# Shaping an antibody against a Mesorhizobium UDP binding domain

A glutamate, flanked by an aspartate and a proline, sits in an acid-rich loop of our target, a UDP binding domain-containing protein from an unclassified Mesorhizobium.

Target sequence: MPVVGSRILVMGAAFKENCPDLRNSKVADIVTRLKEYNAGIDIWDPWVDAQECARAFGITSMKDIPDEPYDGVIVAVGHRQFRALGVDGLQALCKTPGVIYDIKGLFRRHVTDGRF

Starting antibody Fv: VH: QVQLTESGPGLVAPSQSLSITCTVSGFSLTDYSVHWVRQPPGKGLEWLVVIYRDGDAEYNSALKSRLSISKDNSKSQVFLKMNSLQTDDTAMYYCARLSDGDYWGQGTTLTVSS VL: DIELTQSPATLSVTPGDSVSLSCRASQSIVIFLHWYQQKSHESPRLLIKYISESVSGIPSRFSGSGSGTDFTLSINSVETEDFGMYFCQQRFSHRFTFGGGTKLEIK

A model of the two together, with the target as the first chain:
Amino acid sequence: MPVVGSRILVMGAAFKENCPDLRNSKVADIVTRLKEYNAGIDIWDPWVDAQECARAFGITSMKDIPDEPYDGVIVAVGHRQFRALGVDGLQALCKTPGVIYDIKGLFRRHVTDGRF
Amino acid sequence: QVQLTESGPGLVAPSQSLSITCTVSGFSLTDYSVHWVRQPPGKGLEWLVVIYRDGDAEYNSALKSRLSISKDNSKSQVFLKMNSLQTDDTAMYYCARLSDGDYWGQGTTLTVSS
Amino acid sequence: DIELTQSPATLSVTPGDSVSLSCRASQSIVIFLHWYQQKSHESPRLLIKYISESVSGIPSRFSGSGSGTDFTLSINSVETEDFGMYFCQQRFSHRFTFGGGTKLEIK
């Protein structure tokens, strides 16, 4: 599935799990790469300050689980809120068809992979 | 300040169509989905439909054949239409934004009566 | 579609009592369970999100628990302002659903 014109959810912006800290976050590389493909990007991070996220990545983060499905979902940080979703919860955020990329390996089964 | 306001006809005869409008302010329809929920007098809440940022929609499966939803992003308006009204469609109709907060309109009453 | 069954239908209590309201889902909804309060002639008000997460401006006497299919809203020491209707809502499927409601009333 092409990334161009897709809506992509990035789960996590923080440097590490269960932390509001954006300093040295590797999520910036992911966002930059997605922007190169002209993807529509939302970021969900229940820990980080939304305005600091906007300053750091150019995207205001959401505190709550989004209420619409995405073409792709990237799990970039292992916040406890994300672990609580499980495979079924993660799949609920994604369209059918859609792609899920679990950078942190939080989920026990391989549901869908994409490489950027 | 986020606000949603419903407006509709109030009273409609059976077999006719409902058209109600949700006017939003304090946010853009290009940034958030809008939901419709109804409540018959003295009864519970029934979710009807959502319109997503891109204009796609998901409908209550029992009502899908009678419902349609659309919006005009530039006017900040969401439009709900329901065909073949019956008396049991009498209810309070709400529009709501259910992400990044929880915001509901005050509702508009629809009475379906001959 | 996912059915939510609330019990009891009506709960009569005296202010100061502690109570629990039940919501059961027809299938697992993971963490996608929310609780609403609705007082007479008002729009619904979100009390608890994602089973147990607090909502700004909501008194701490409201708490949620449960997992998967079985969920509870607890009110510790009911106050007179708490009387009204309570609804659970699932957001796991793209088609949201509400429970039938529990009426909390003064004994």

HC and LC mark the antibody's heavy and light chains, each numbered sequentially; residues without a prefix are the target's. Every structure, gain, loss and tie here is calculated, not measured. Each candidate is compared with the parent, the best design so far.

## 1. HC R53N

What does HC R53N do in CDR-H2? The predicted effect is negative. It removes a positive charge, but neither design has a reliable pose, so contacts cannot explain the loss.

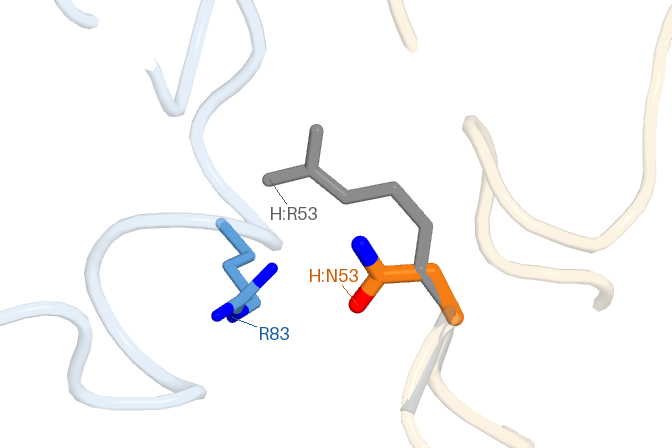
HC R53N near target R83, with the old binder overlaid on the new pose (old side chain gray, new orange, target blue). The close-ups each come from a single predicted structure, whose polar contacts are dashed; the text counts only contacts that most of the models share.

## 2. LC V30I, K49R and F92Y

How do LC V30I in CDR-L1, framework LC K49R and LC F92Y in CDR-L3 fare together? The calculation disfavors them. All are conservative, but the pose remains uncertain and none can be singled out.

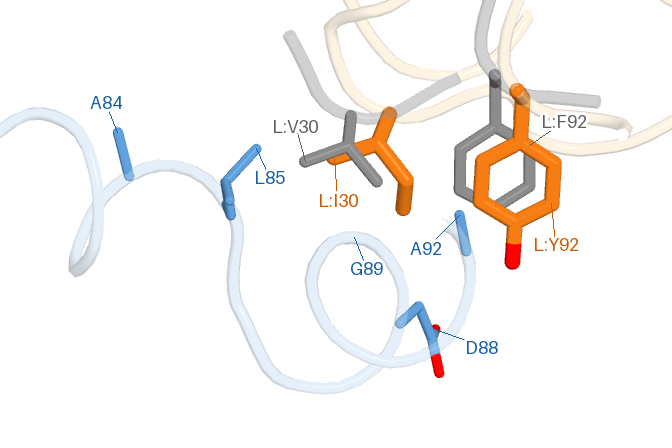
LC F92Y and V30I with target A84, L85, D88, G89 and A92.

## 3. HC Y52K

What about HC Y52K in CDR-H2? It is predicted to be deleterious. A flexible cation replaces an aromatic ring, with no dependable pose to show why that matters.

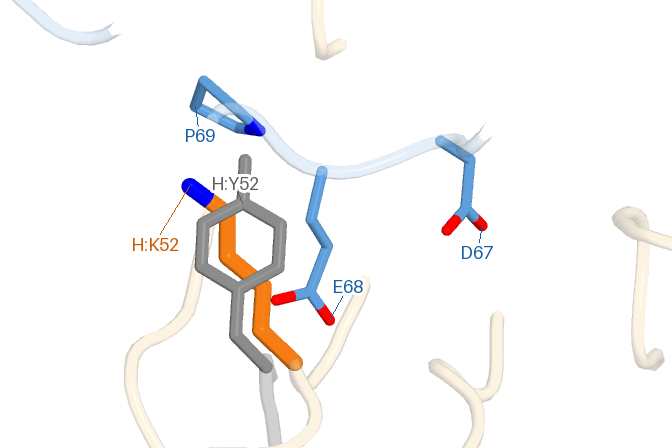
HC Y52K with target D67, E68 and P69.

## 4. HC S99D

How does HC S99D affect CDR-H3? It is computed to be unfavorable. An added acid might be repelled by an acidic surface, though the binder's placement is still unresolved.

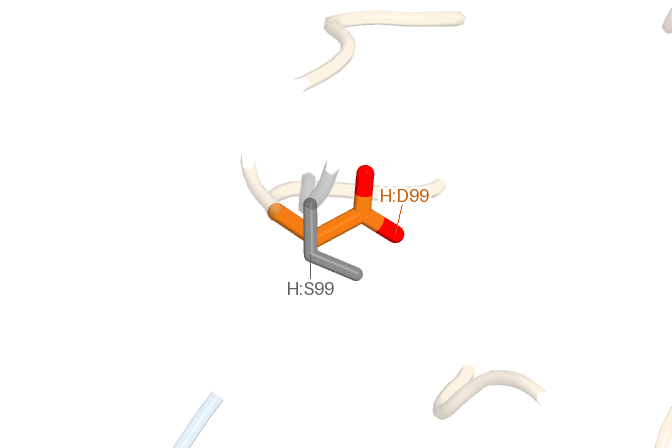
HC S99D, with the old binder overlaid on the new pose and no target residue near enough to draw.

## 5. HC A57G

What follows from HC A57G in CDR-H2? The predicted effect is positive, and this candidate becomes the parent. The glycine makes no consistent target contact, so any benefit is probably indirect, perhaps through greater backbone freedom.

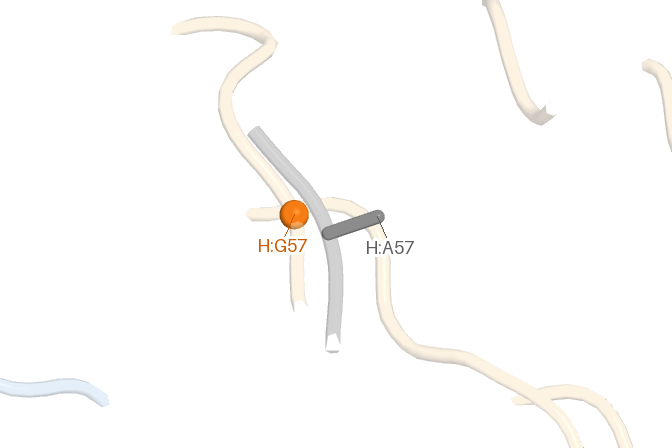
HC A57G, with no target residue near enough to draw.

## 6. LC V30P

Does LC V30P alter the picture? It is predicted to be neutral, so valine stays. Valine rests against L85, whereas proline only grazes L85, D88 and G89, suggesting some tolerance here.

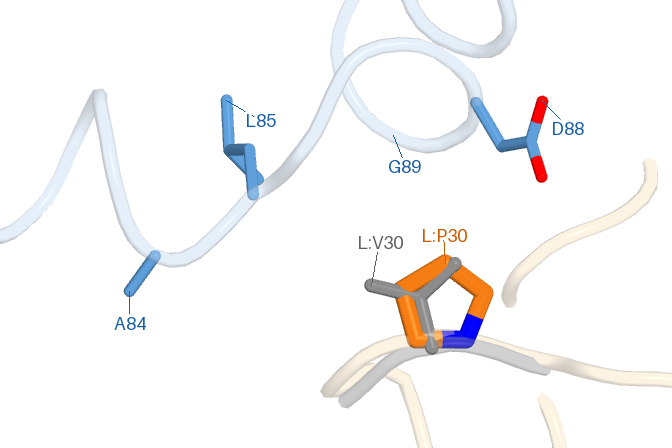
LC V30P with target A84, L85, D88 and G89.

## 7. HC S99H

What does HC S99H do? The calculation favors it, and it is carried forward. Serine touched only D67; histidine lies against M62, P66 and D67 and hydrogen-bonds to the I65 backbone, although LC H94 loses its hydrogen bond to the A92 backbone. A larger polar ring plausibly fills this space without the negative charge that aspartate brought.

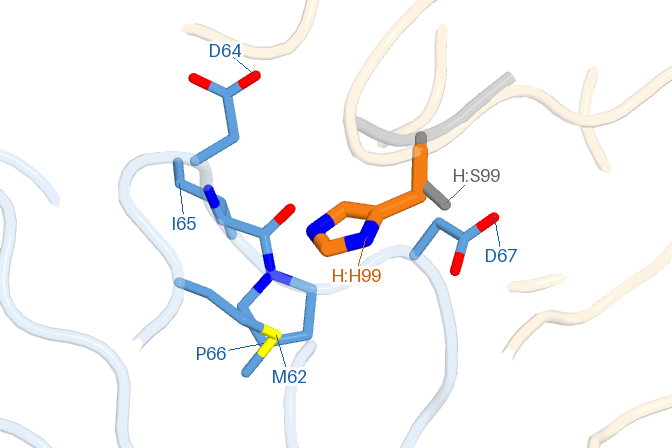
HC S99H with target M62, D64, I65, P66 and D67.

## 8. HC D102N

How does HC D102N in CDR-H3 fare? It is predicted to be beneficial and joins the parent. Neither side chain steadily touches the target. Elsewhere, LC R91 gains contact with D67 and hydrogen bonds to the backbone of I65 and P66, while LC K49 loses its salt bridge to D64. Shedding negative charge may ease the approach to the acidic loop.

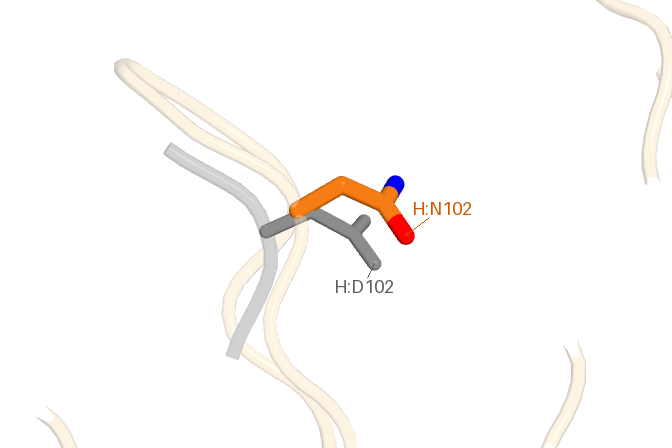
HC D102N, with no target residue near enough to draw.

## 9. LC Y50F

What happens with LC Y50F in CDR-L2? The computed effect is neutral, and tyrosine remains. Phenylalanine keeps touching I65 but gives up the hydrogen bond and packing with D64. LC K49 regains its salt bridge to D64, which may compensate.

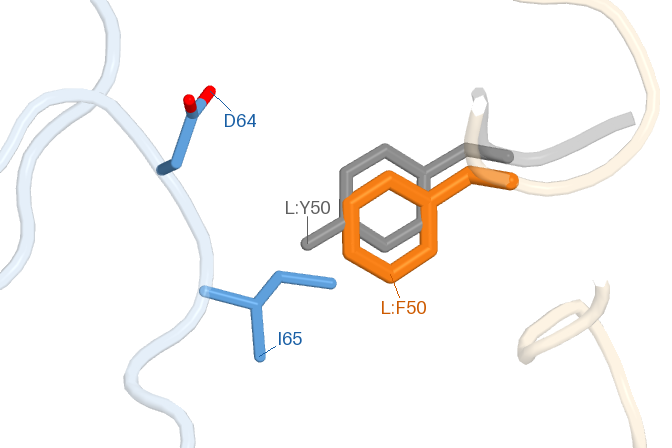
LC Y50F with target D64 and I65.

## 10. HC Y52R, LC I31V and LC F92P

What comes of combining HC Y52R, LC I31V in CDR-L1 and LC F92P? The predicted effect is negative. Arginine preserves tyrosine's contacts with E68 and P69. However, the shorter valine only brushes A84 and L85, where isoleucine leaned on L85, and proline loses phenylalanine's contacts with D88 and A92. Thinner packing on this helical patch may be responsible, but the mutations cannot be separated.

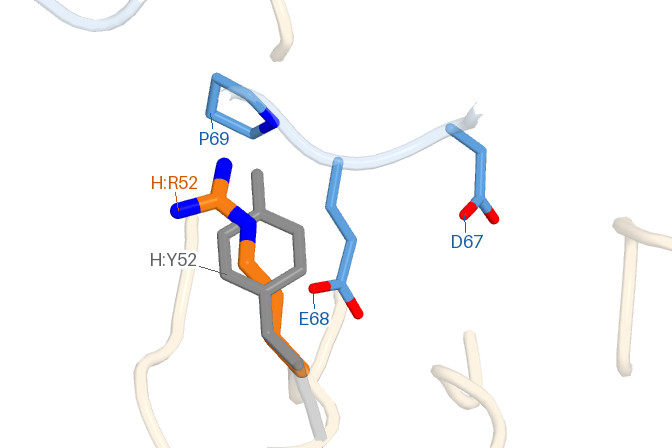
HC Y52R with target D67, E68 and P69.

## 11. LC F92R

What does LC F92R do by itself? It is predicted to be neutral and is not kept. Arginine still touches A92 but leaves D88, forming no salt bridge despite their opposite charges. An aromatic ring seems optional here.

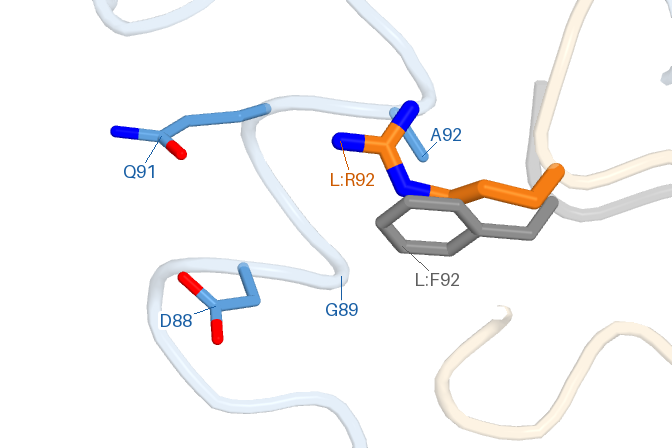
LC F92R with target D88, G89, Q91 and A92.

## 12. HC L98M, LC F32N and LC Y50F

How do HC L98M in CDR-H3, LC F32N in CDR-L1 and LC Y50F combine? The set is computed to be unfavorable. Methionine, like leucine, only skims D67. Asparagine loses phenylalanine's contact with L85 and merely grazes I65. LC F50 lacks the hydrogen bond to D64, and HC S33 loses its own to E68. Since LC Y50F alone was neutral, a polar residue facing hydrophobic L85 is a reasonable, unproven suspect.

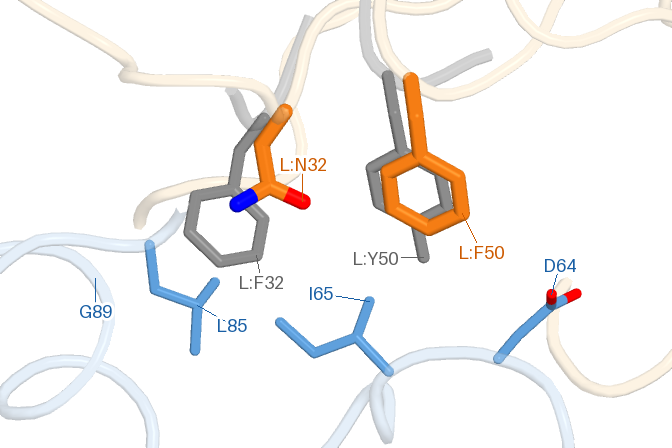
LC Y50F and F32N with target D64, I65, L85 and G89.

## 13. LC R91N

What is the effect of LC R91N in CDR-L3? The calculation disfavors it. Arginine touched D67 and hydrogen-bonded to the I65 and P66 backbone; asparagine makes no lasting contact. HC H99 and LC Y50 also lose hydrogen bonds to this loop, which new salt bridges from HC D54 and D56 to K95 apparently cannot offset. Arginine's reach and charge probably suit the loop better.

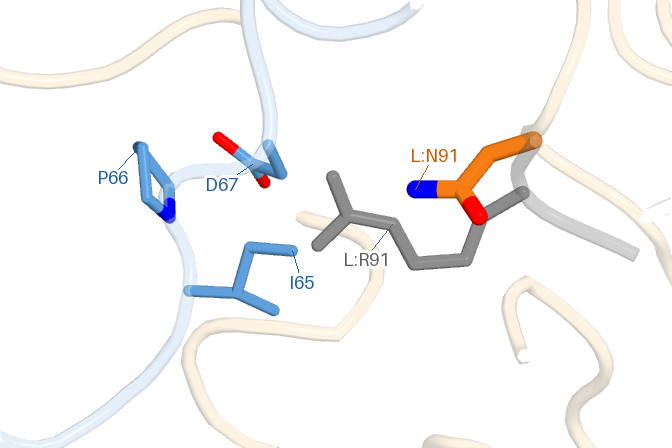
LC R91N with target I65, P66 and D67.

## 14. HC L98F, LC F32L and LC Y50T

What results from HC L98F, LC F32L and LC Y50T together? They are computed to be favorable, and all enter the parent. HC F98 still only skims D67, LC L32 keeps L85 but releases I65, and LC T50 no longer engages D64 or I65. Meanwhile, LC I31 reaches A84, LC F96 meets D67 and LC K49 pairs with D64, though LC R91 loses its backbone hydrogen bonds. Smaller LC side chains may let the interface resettle, but no single mutation can take the credit.

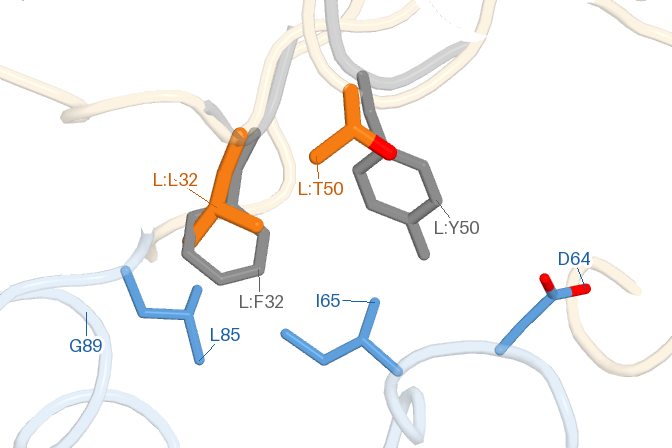
LC F32L and Y50T with target D64, I65, L85 and G89.

## 15. HC R53H

How does HC R53H fare? It is predicted to be deleterious, so arginine stays. Arginine forms salt bridges with D42 and E68 and a hydrogen bond to Y70, despite lying near positively charged R7. Histidine touches and hydrogen-bonds to R7 and E68 but loses the salt bridges and the Y70 bond. As asparagine was also disfavored, a long cation seems to matter here.

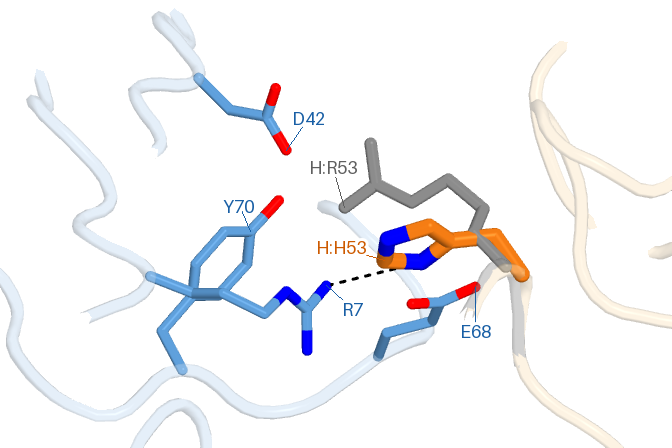
HC R53H with target R7, D42, E68 and Y70.

## 16. LC F92L

What does LC F92L change? The calculation finds essentially no difference, and phenylalanine is retained. Leucine keeps D88 but loses A92, the reverse of arginine, while HC D54 gains a salt bridge to K95. Partial coverage of this helix appears sufficient.

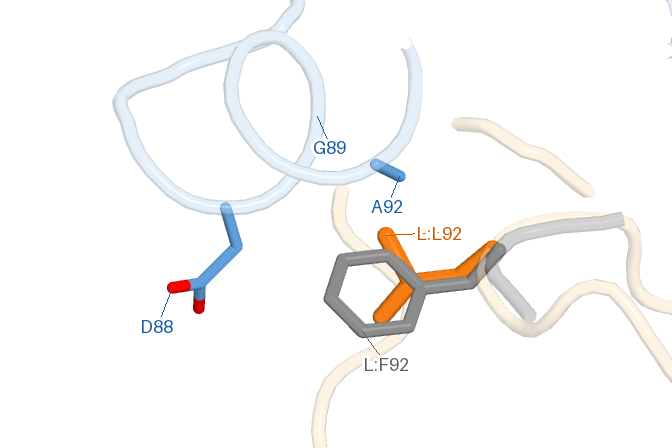
LC F92L with target D88, G89 and A92.

## What the predictions favor

Candidate 14 is the best overall, carrying HC A57G, L98F, S99H and D102N with LC F32L and Y50T. It is computed to be far better than the start, with a confidently predicted interface.

Final sequences: VH: QVQLTESGPGLVAPSQSLSITCTVSGFSLTDYSVHWVRQPPGKGLEWLVVIYRDGDGEYNSALKSRLSISKDNSKSQVFLKMNSLQTDDTAMYYCARFHDGNYWGQGTTLTVSS VL: DIELTQSPATLSVTPGDSVSLSCRASQSIVILLHWYQQKSHESPRLLIKTISESVSGIPSRFSGSGSGTDFTLSINSVETEDFGMYFCQQRFSHRFTFGGGTKLEIK

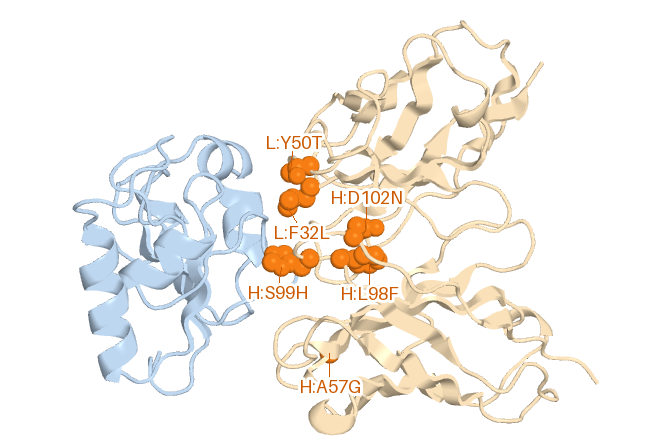
The final complex, with the target pale blue, the binder pale orange and side chains that differ from the start as orange spheres.

Along the acidic loop, the predictions favor cations and hydrogen-bond donors. HC R53 bridges D42 and E68, HC S33 bonds to E68, HC H35 bonds to D67, and LC K49 pairs with D64. Histidine at HC 99 covers M62, D64, P66 and D67 and bonds to the loop's backbone. Rings add packing: HC Y52 against E68 and P69, LC H94 against P69, and LC F96 against D67.

Around helical L85, the modelled interface uses hydrophobic side chains at LC 30, 31 and 32. Nearby, LC 92 accepts phenylalanine, leucine or arginine. Away from direct contact, glycine is favored at HC 57 and asparagine at HC 102.

The calculations argue against aspartate at HC 99 or 102, lysine at HC 52, and shorter, uncharged replacements for HC R53. They also disfavor asparagine at LC 91, although that was tested before the arginine lost its backbone bonds. More tentatively, avoid small polar residues facing L85.